The target is a DUF2750 domain-containing protein from Chitinophaga.

Target sequence: MVNQNYKINQKEIDSLINSSPETRFEYAVKRIADWEKVWTIVDDAGNIGMLTDEAKNVIFPLWPFEEFAKLCCKDEFQRFKPLAIELSEFLENYLPDYEKKGYKFSVLPLPTGKGEIMEISMFKVALDSELDRIE

Starting minibinder: NSPDYVTLPLDPKQRRKALILVAEAMAQRMSIDDAIALLEEEKREFPEDADGRQETIEILREIKANQ

Predicted structure:
């Protein structure tokens, strides 16, 4: 019977917290492909909490599980809440708009370290490759 | 470039879908009346975002009416 209520445990979380951005990226793509959900953060006015960098890029943060996104909803981010987006909705409606606007992605950012920051097209390639592999 | 983040509004079509999910999550974690009271306080504190919070309130009222 397929496990419909997989919960990431604290040991898995702790392992990822100490991992490199590349390892977190590979983990996140695999889990997003497996569970077909992307997590981000929004406030109760419908605003997404975007990151910025020194070059003034607008960077969309994403996580494979709610528990990771929730770790980042503290201090200056405490008014944000995790939001799940179904993968098909993300790919059809969010991704094209964000790519047109020149945004980048941050994949699995954590309080202990920034996520892998990348072009949206590179994320699409990685995700498509993983989806093909697991068929 | 100063703080670690900015907030960017969703376009209205995507915003409503997101706010339905936000309202449903709030209703699972607190009473709908408490969620509305919180949103009313936040509207006063952040008037520039009042439209989005008002929409969340209206969604919560619809949820309550259908219970």
């Amino acid at each position: 019977m397929v496990n419909q209520n997989y919960k990431i445990n604290q040991k898995e979380i702790d392992s990822l917290i100490n991992s490199s951005p590349e390892t977190r990226f590979e983990y996140a793509v695999k889990r997003i492909a497996d569970w077909e959900k992307v997590w981000t953060i929004v406030d109760d006015a419908g605003n997404i909490g975007m990151l910025t960098d020194e070059a003034k890029n607008v960077i969309f943060p994403l996580w494979p599980f709610e528990e990771f996104a929730k770790l980042c909803c503290k201090d200056e981010f405490q008014r944000f809440k995790p939001l799940a987006i179904e993968l098909s909705e993300f790919l059809e409606n969010y991704l094209p708009d964000y790519e047109k606007k020149g945004y980048k992605f941050s994949v699995l950012p954590l309080p202990t370290g920034k996520g892998e920051i990348m072009e949206i097209s590179m994320f699409k390639v990685a995700l498509d490759s993983e989806l093909d592999r697991i068929e | 470039n100063s703080p670690d983040y900015v907030t960017l509004p969703l376009d209205p079509k995507q915003r409503r879908k997101a706010l339905i999910l936000v309202a449903e999550a709030m209703a699972q974690r607190m009473s709908i009346d408490d969620a509305i009271a919180l949103l009313e306080e936040e509207k006063r504190e952040f008037p520039e975002d009042a439209d989005g919070r008002q929409e969340t309130i209206e969604i919560l009222r619809e949820i309550k009416a259908n219970q």

Every structure and binding effect described here is a computational prediction rather than a measurement.

Problem: Binder R29, in helix 1, only grazes target K81. Is R29→E expected to enhance or reduce affinity?

Solution: It is expected to enhance affinity greatly. E29 forms a salt bridge with target K81, so the benefit probably comes from facing that lysine with a negative charge in place of a positive one. The change is carried forward.

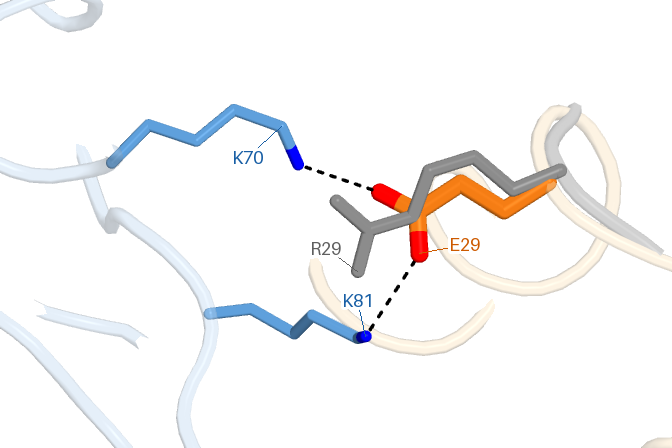
R29→E beside target K70 and K81, with the old side chain gray, the new one orange and target residues blue. Throughout, dashed lines are the polar contacts of just the one model drawn; the description keeps to bonds found in a majority of the models.

Problem: Binder L8, in the strand, pairs its backbone with target I48 and rests against M50 and Y103. Binder A18, in helix 1, touches target L83. Assess whether L8→F with A18→R is likely to gain or lose affinity.

Solution: It is likely to lose much affinity, and neither change is kept. No reliable bound arrangement emerges, so the new contacts are unknown. Either larger side chain might crowd the interface.

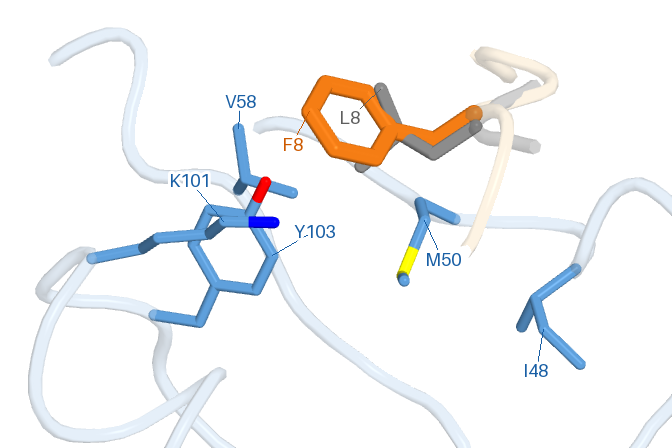
L8→F among target I48, M50, V58, K101 and Y103.

Problem: Binder R15, in helix 1, lies against target G46, while binder T56, in helix 3, hydrogen-bonds to the backbone of target D44. Is R15→L with T56→H an upgrade?

Solution: No, it is a predicted downgrade and is dropped. Both new residues keep those contacts, and H56 also leans on target D44. However, binder L10 loses its backbone bond to target G46, and binder L19 and V22 lose contact with target A45 and D44, respectively. One or both changes may unsettle the fit around this target loop.

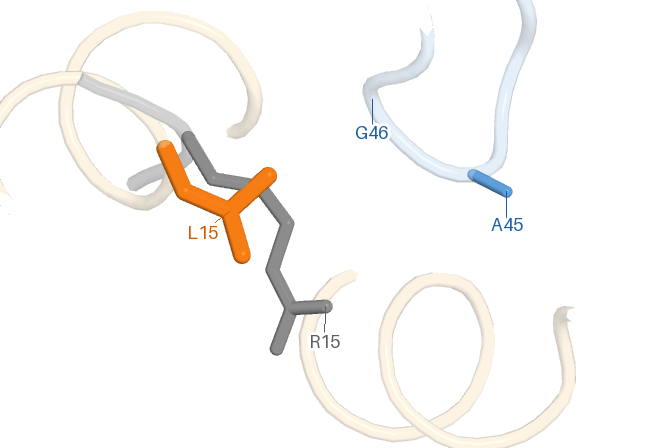
R15→L near target A45 and G46.

Problem: Binder A18 sets its methyl group against target L83. Does A18→I sacrifice binding strength?

Solution: Yes, predicted strength falls sharply, so alanine stays. I18 reaches target V42, I48, L83 and Y94, but the backbone bonds from binder L8 and L10 to target I48 and G46 disappear. The branched side chain probably wedges the partners apart, and bulk here could also explain the earlier arginine result.

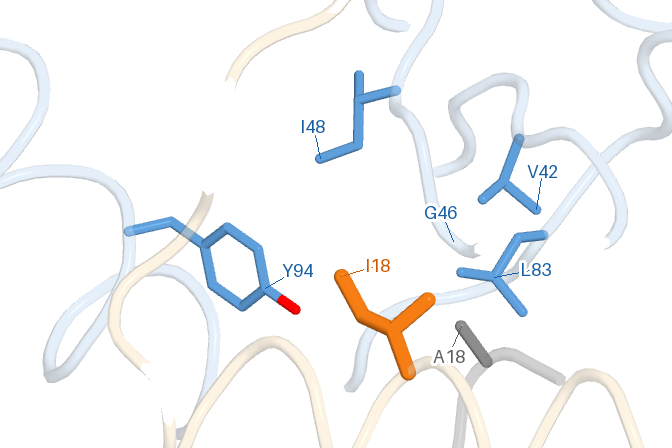
A18→I among target V42, I48, L83 and Y94.

Problem: Binder L8 pairs with target I48 and touches M50 and Y103. Binder E42, in helix 2, sits near the like-charged target D44. Is L8→D with E42→R expected to enhance or reduce affinity?

Solution: It is expected to enhance affinity, and both changes are kept. D8 retains the old contacts and adds a salt bridge to target K101 and a hydrogen bond to Y103, although the acidic target D97 is close. R42 forms a salt bridge with target D44 and touches R79. Better charge matching is the likely reason, but neither change can be credited alone.

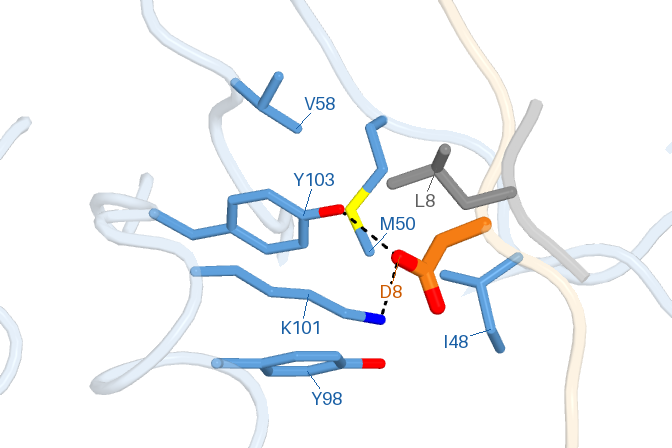
L8→D with target I48, M50, K101 and Y103.

Problem: Binder L19, in helix 1, covers target D44, A45 and G46. Binder F46, in a loop, rests on target R79. Assess whether L19→H with F46→Y is likely to gain or lose affinity.

Solution: A large loss is likely, and the pair is discarded. H19 hydrogen-bonds to the backbone of target A45 but leaves D44, while Y46 finds no lasting contact. Binder L10 also loses its backbone bond to target G46. Histidine may fit this loop less well than leucine, though the two changes are not separated.

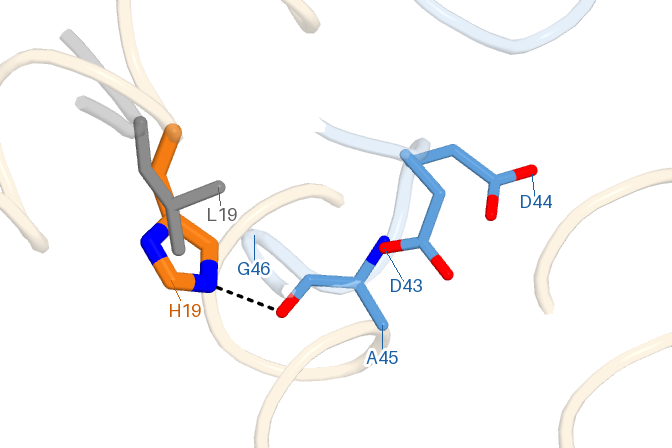
L19→H beside target D43, D44, A45 and G46.

Problem: Binder L21, in helix 1, just brushes target L83, and binder F46 contacts target R79. Is L21→Q with F46→N an upgrade?

Solution: Yes, it is a large predicted upgrade, and both changes join the best design so far. Q21 lies against target L83 and A84 and hydrogen-bonds to the A84 backbone. N46 has no stable target contact, but salt bridges appear from binder K17 to target E89 and from binder E45 to target R79. The glutamine's bond and these indirect gains may both contribute.

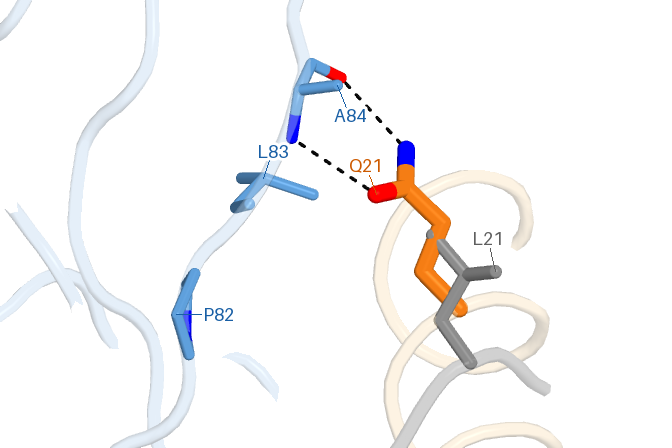
L21→Q alongside target P82, L83 and A84.

Problem: Binder L10, in a loop, makes a backbone bond with target G46 and nestles against I48 and Y94. Binder Q21 engages target L83 and A84. Does L10→M with Q21→W sacrifice binding strength?

Solution: Yes, modelled strength declines, and neither change is kept. M10 preserves the leucine's contacts and adds target L83. W21 hydrogen-bonds to the backbone of target P82 but gives up L83 and A84. That exchange is a plausible cause, although methionine may share the blame.

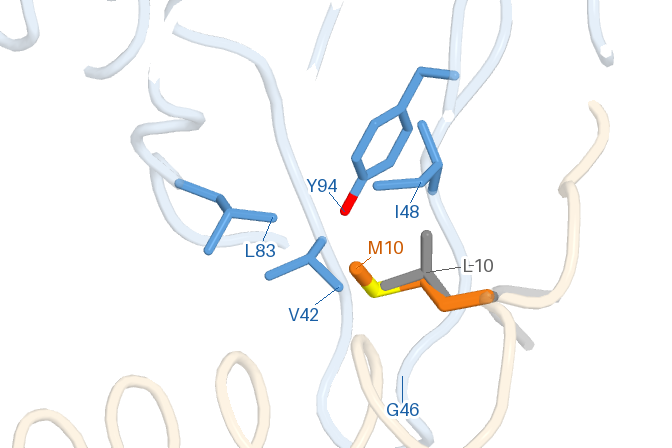
L10→M among target G46, I48, L83 and Y94.

Problem: Binder D4, in a loop, skims target M50, L51 and T52. Binder V22, in helix 1, touches target D44. Is D4→N with V22→I expected to enhance or reduce affinity?

Solution: It is expected to do neither, so the pair is not adopted. N4 only grazes target T52. I22 adds contacts with target V42 and K81, while binder A25 loses its contact with that lysine, so gains and losses may cancel.

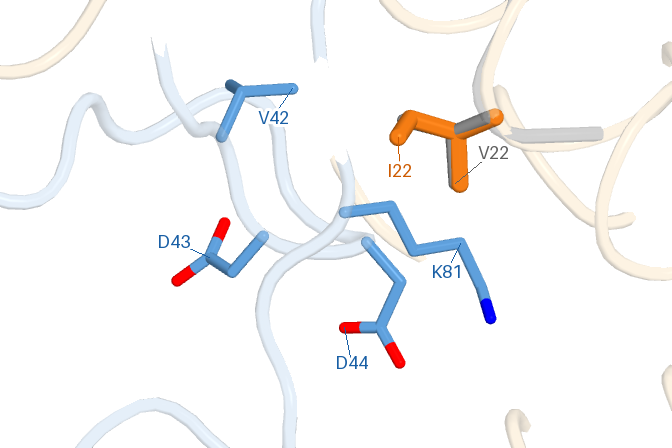
V22→I near target V42, D44 and K81.

Problem: Binder D4 has only glancing contact with target M50, L51 and T52. Assess whether D4→S is likely to gain or lose affinity.

Solution: Likely neither; affinity probably holds, and D4 stays. S4 makes backbone hydrogen bonding with target T52, which may merely replace bonding to water.

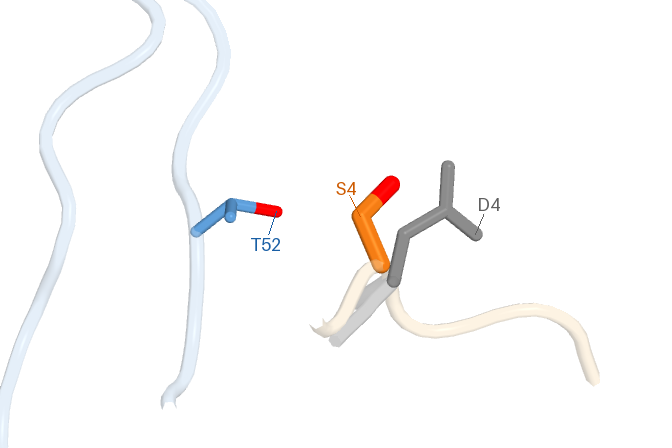
D4→S next to target T52.

Problem: In binder helix 1, L19 lies over target D44, A45 and G46, and binder A25 meets target K81. Is L19→E with A25→T an upgrade?

Solution: No, it is a computed downgrade and is set aside. E19 keeps only faint contact with target A45, as does T25 with target K81. Lost packing at either site may be responsible, and glutamate is probably a poor neighbor for the acidic target loop.

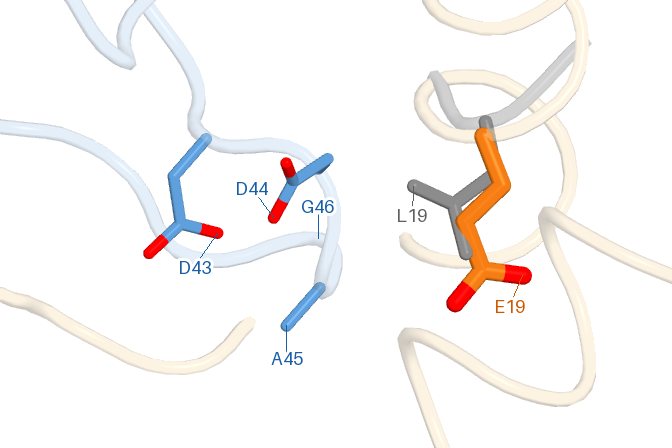
L19→E beside target D43, D44, A45 and G46.

Problem: Binder V6, in the strand, pairs its backbone with target M50 and touches M50, T52 and V58. Binder Q14, in helix 1, rests on target Y94. Does V6→I with Q14→E sacrifice binding strength?

Solution: No, predicted strength is preserved, though the changes are not kept. I6 retains the backbone pairing but loses its packing against target M50. E14 still touches target Y94 and adds a hydrogen bond to N93, perhaps offset by repulsion from target E89.

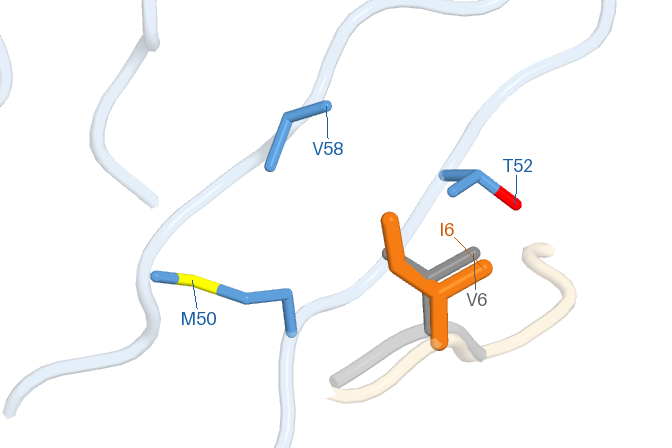
V6→I with target M50, T52 and V58.

Problem: Binder D8 pairs with target I48, touches M50, bonds to Y103 and forms a salt bridge with K101, close to target D97. Is D8→S expected to enhance or reduce affinity?

Solution: Neither is expected, and D8 remains. S8 keeps the bonds to target I48 and Y103 and the contact with M50. The salt bridge seems dispensable, possibly because removing the charge also relieves repulsion from target D97.

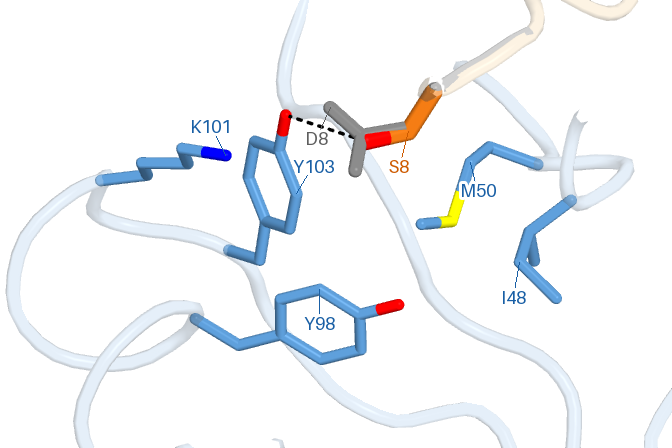
D8→S among target I48, M50, K101 and Y103.

Problem: Binder Q14 touches target Y94, while binder E58, in helix 3, has no consistent target contact. Assess whether Q14→L with E58→D is likely to gain or lose affinity.

Solution: Affinity probably holds, and neither change is adopted. L14 lies against target N93 and Y94, and D58 remains unengaged. Position 14 appears to accept both polar and nonpolar side chains.

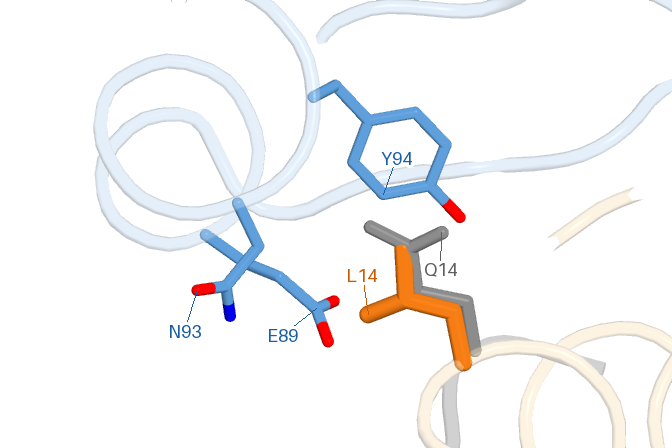
Q14→L near target E89, N93 and Y94.

Problem: Binder L10 bonds through its backbone to target G46 and fits against G46, I48 and Y94. Is L10→Y an upgrade?

Solution: No, it is a steep predicted downgrade, so leucine stays. Y10 keeps the backbone bond, reaches target L83 and hydrogen-bonds to Y94. Yet binder Q14 loses target Y94, and binder L19 loses target D44. The ring is probably too large to fit without displacing its neighbors.

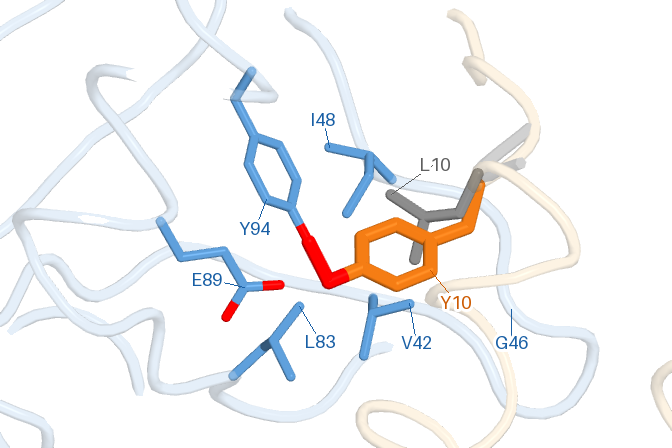
L10→Y among target G46, I48, L83 and Y94.

Problem: Binder Y5, in the strand, lies against target E76, F77 and F80. Does Y5→W sacrifice binding strength?

Solution: No, computed strength is preserved, but with no gain Y5 stays. W5 touches the same residues, suggesting that either ring suits this aromatic patch.

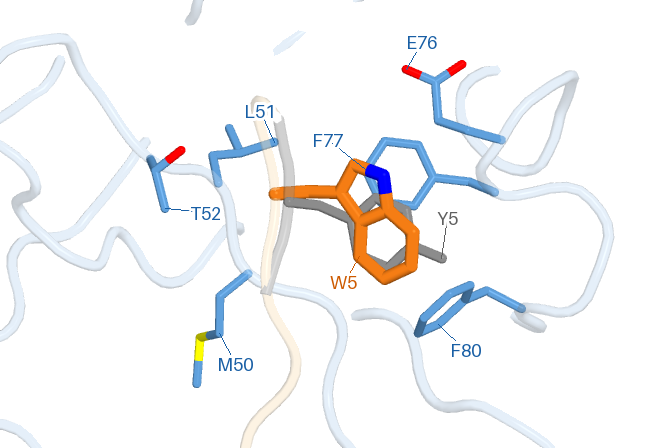
Y5→W beside target E76, F77 and F80.

The best design overall carries L8→D, L21→Q, R29→E, E42→R and F46→N, and is predicted to bind far better than the start.

Final sequence: NSPDYVTDPLDPKQRRKALIQVAEAMAQEMSIDDAIALLEERKRENPEDADGRQETIEILREIKANQ

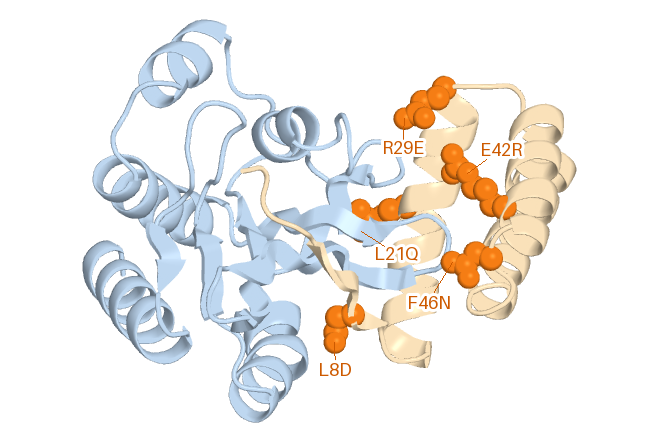
The final complex, with the target pale blue, the binder pale orange and side chains that differ from the start as orange spheres.

The predictions favor a binder whose backbone at positions 6, 8 and 10 bonds to target M50, I48 and G46. Along that stretch they favor an aromatic ring at 5, valine or isoleucine at 6, a small polar residue at 8 that bonds to target Y103, and leucine at 10. In helix 1 they favor alanine at 18, leucine at 19 over the target loop, glutamine at 21 reaching the target A84 backbone, and glutamate at 29 opposite target K81. Binder arginines at 42 and 53 complement target D44. The support for positions 19, 21 and 42 comes only from paired changes, and position 53 is untested.

Binder positions 4 and 14 appear tolerant. The predictions disfavor extra bulk at 18, a large ring at 10 and a positive charge at 29, and probably also histidine or glutamate at 19 and tryptophan at 21. Added contacts seem to help little when they displace existing backbone bonds or close packing.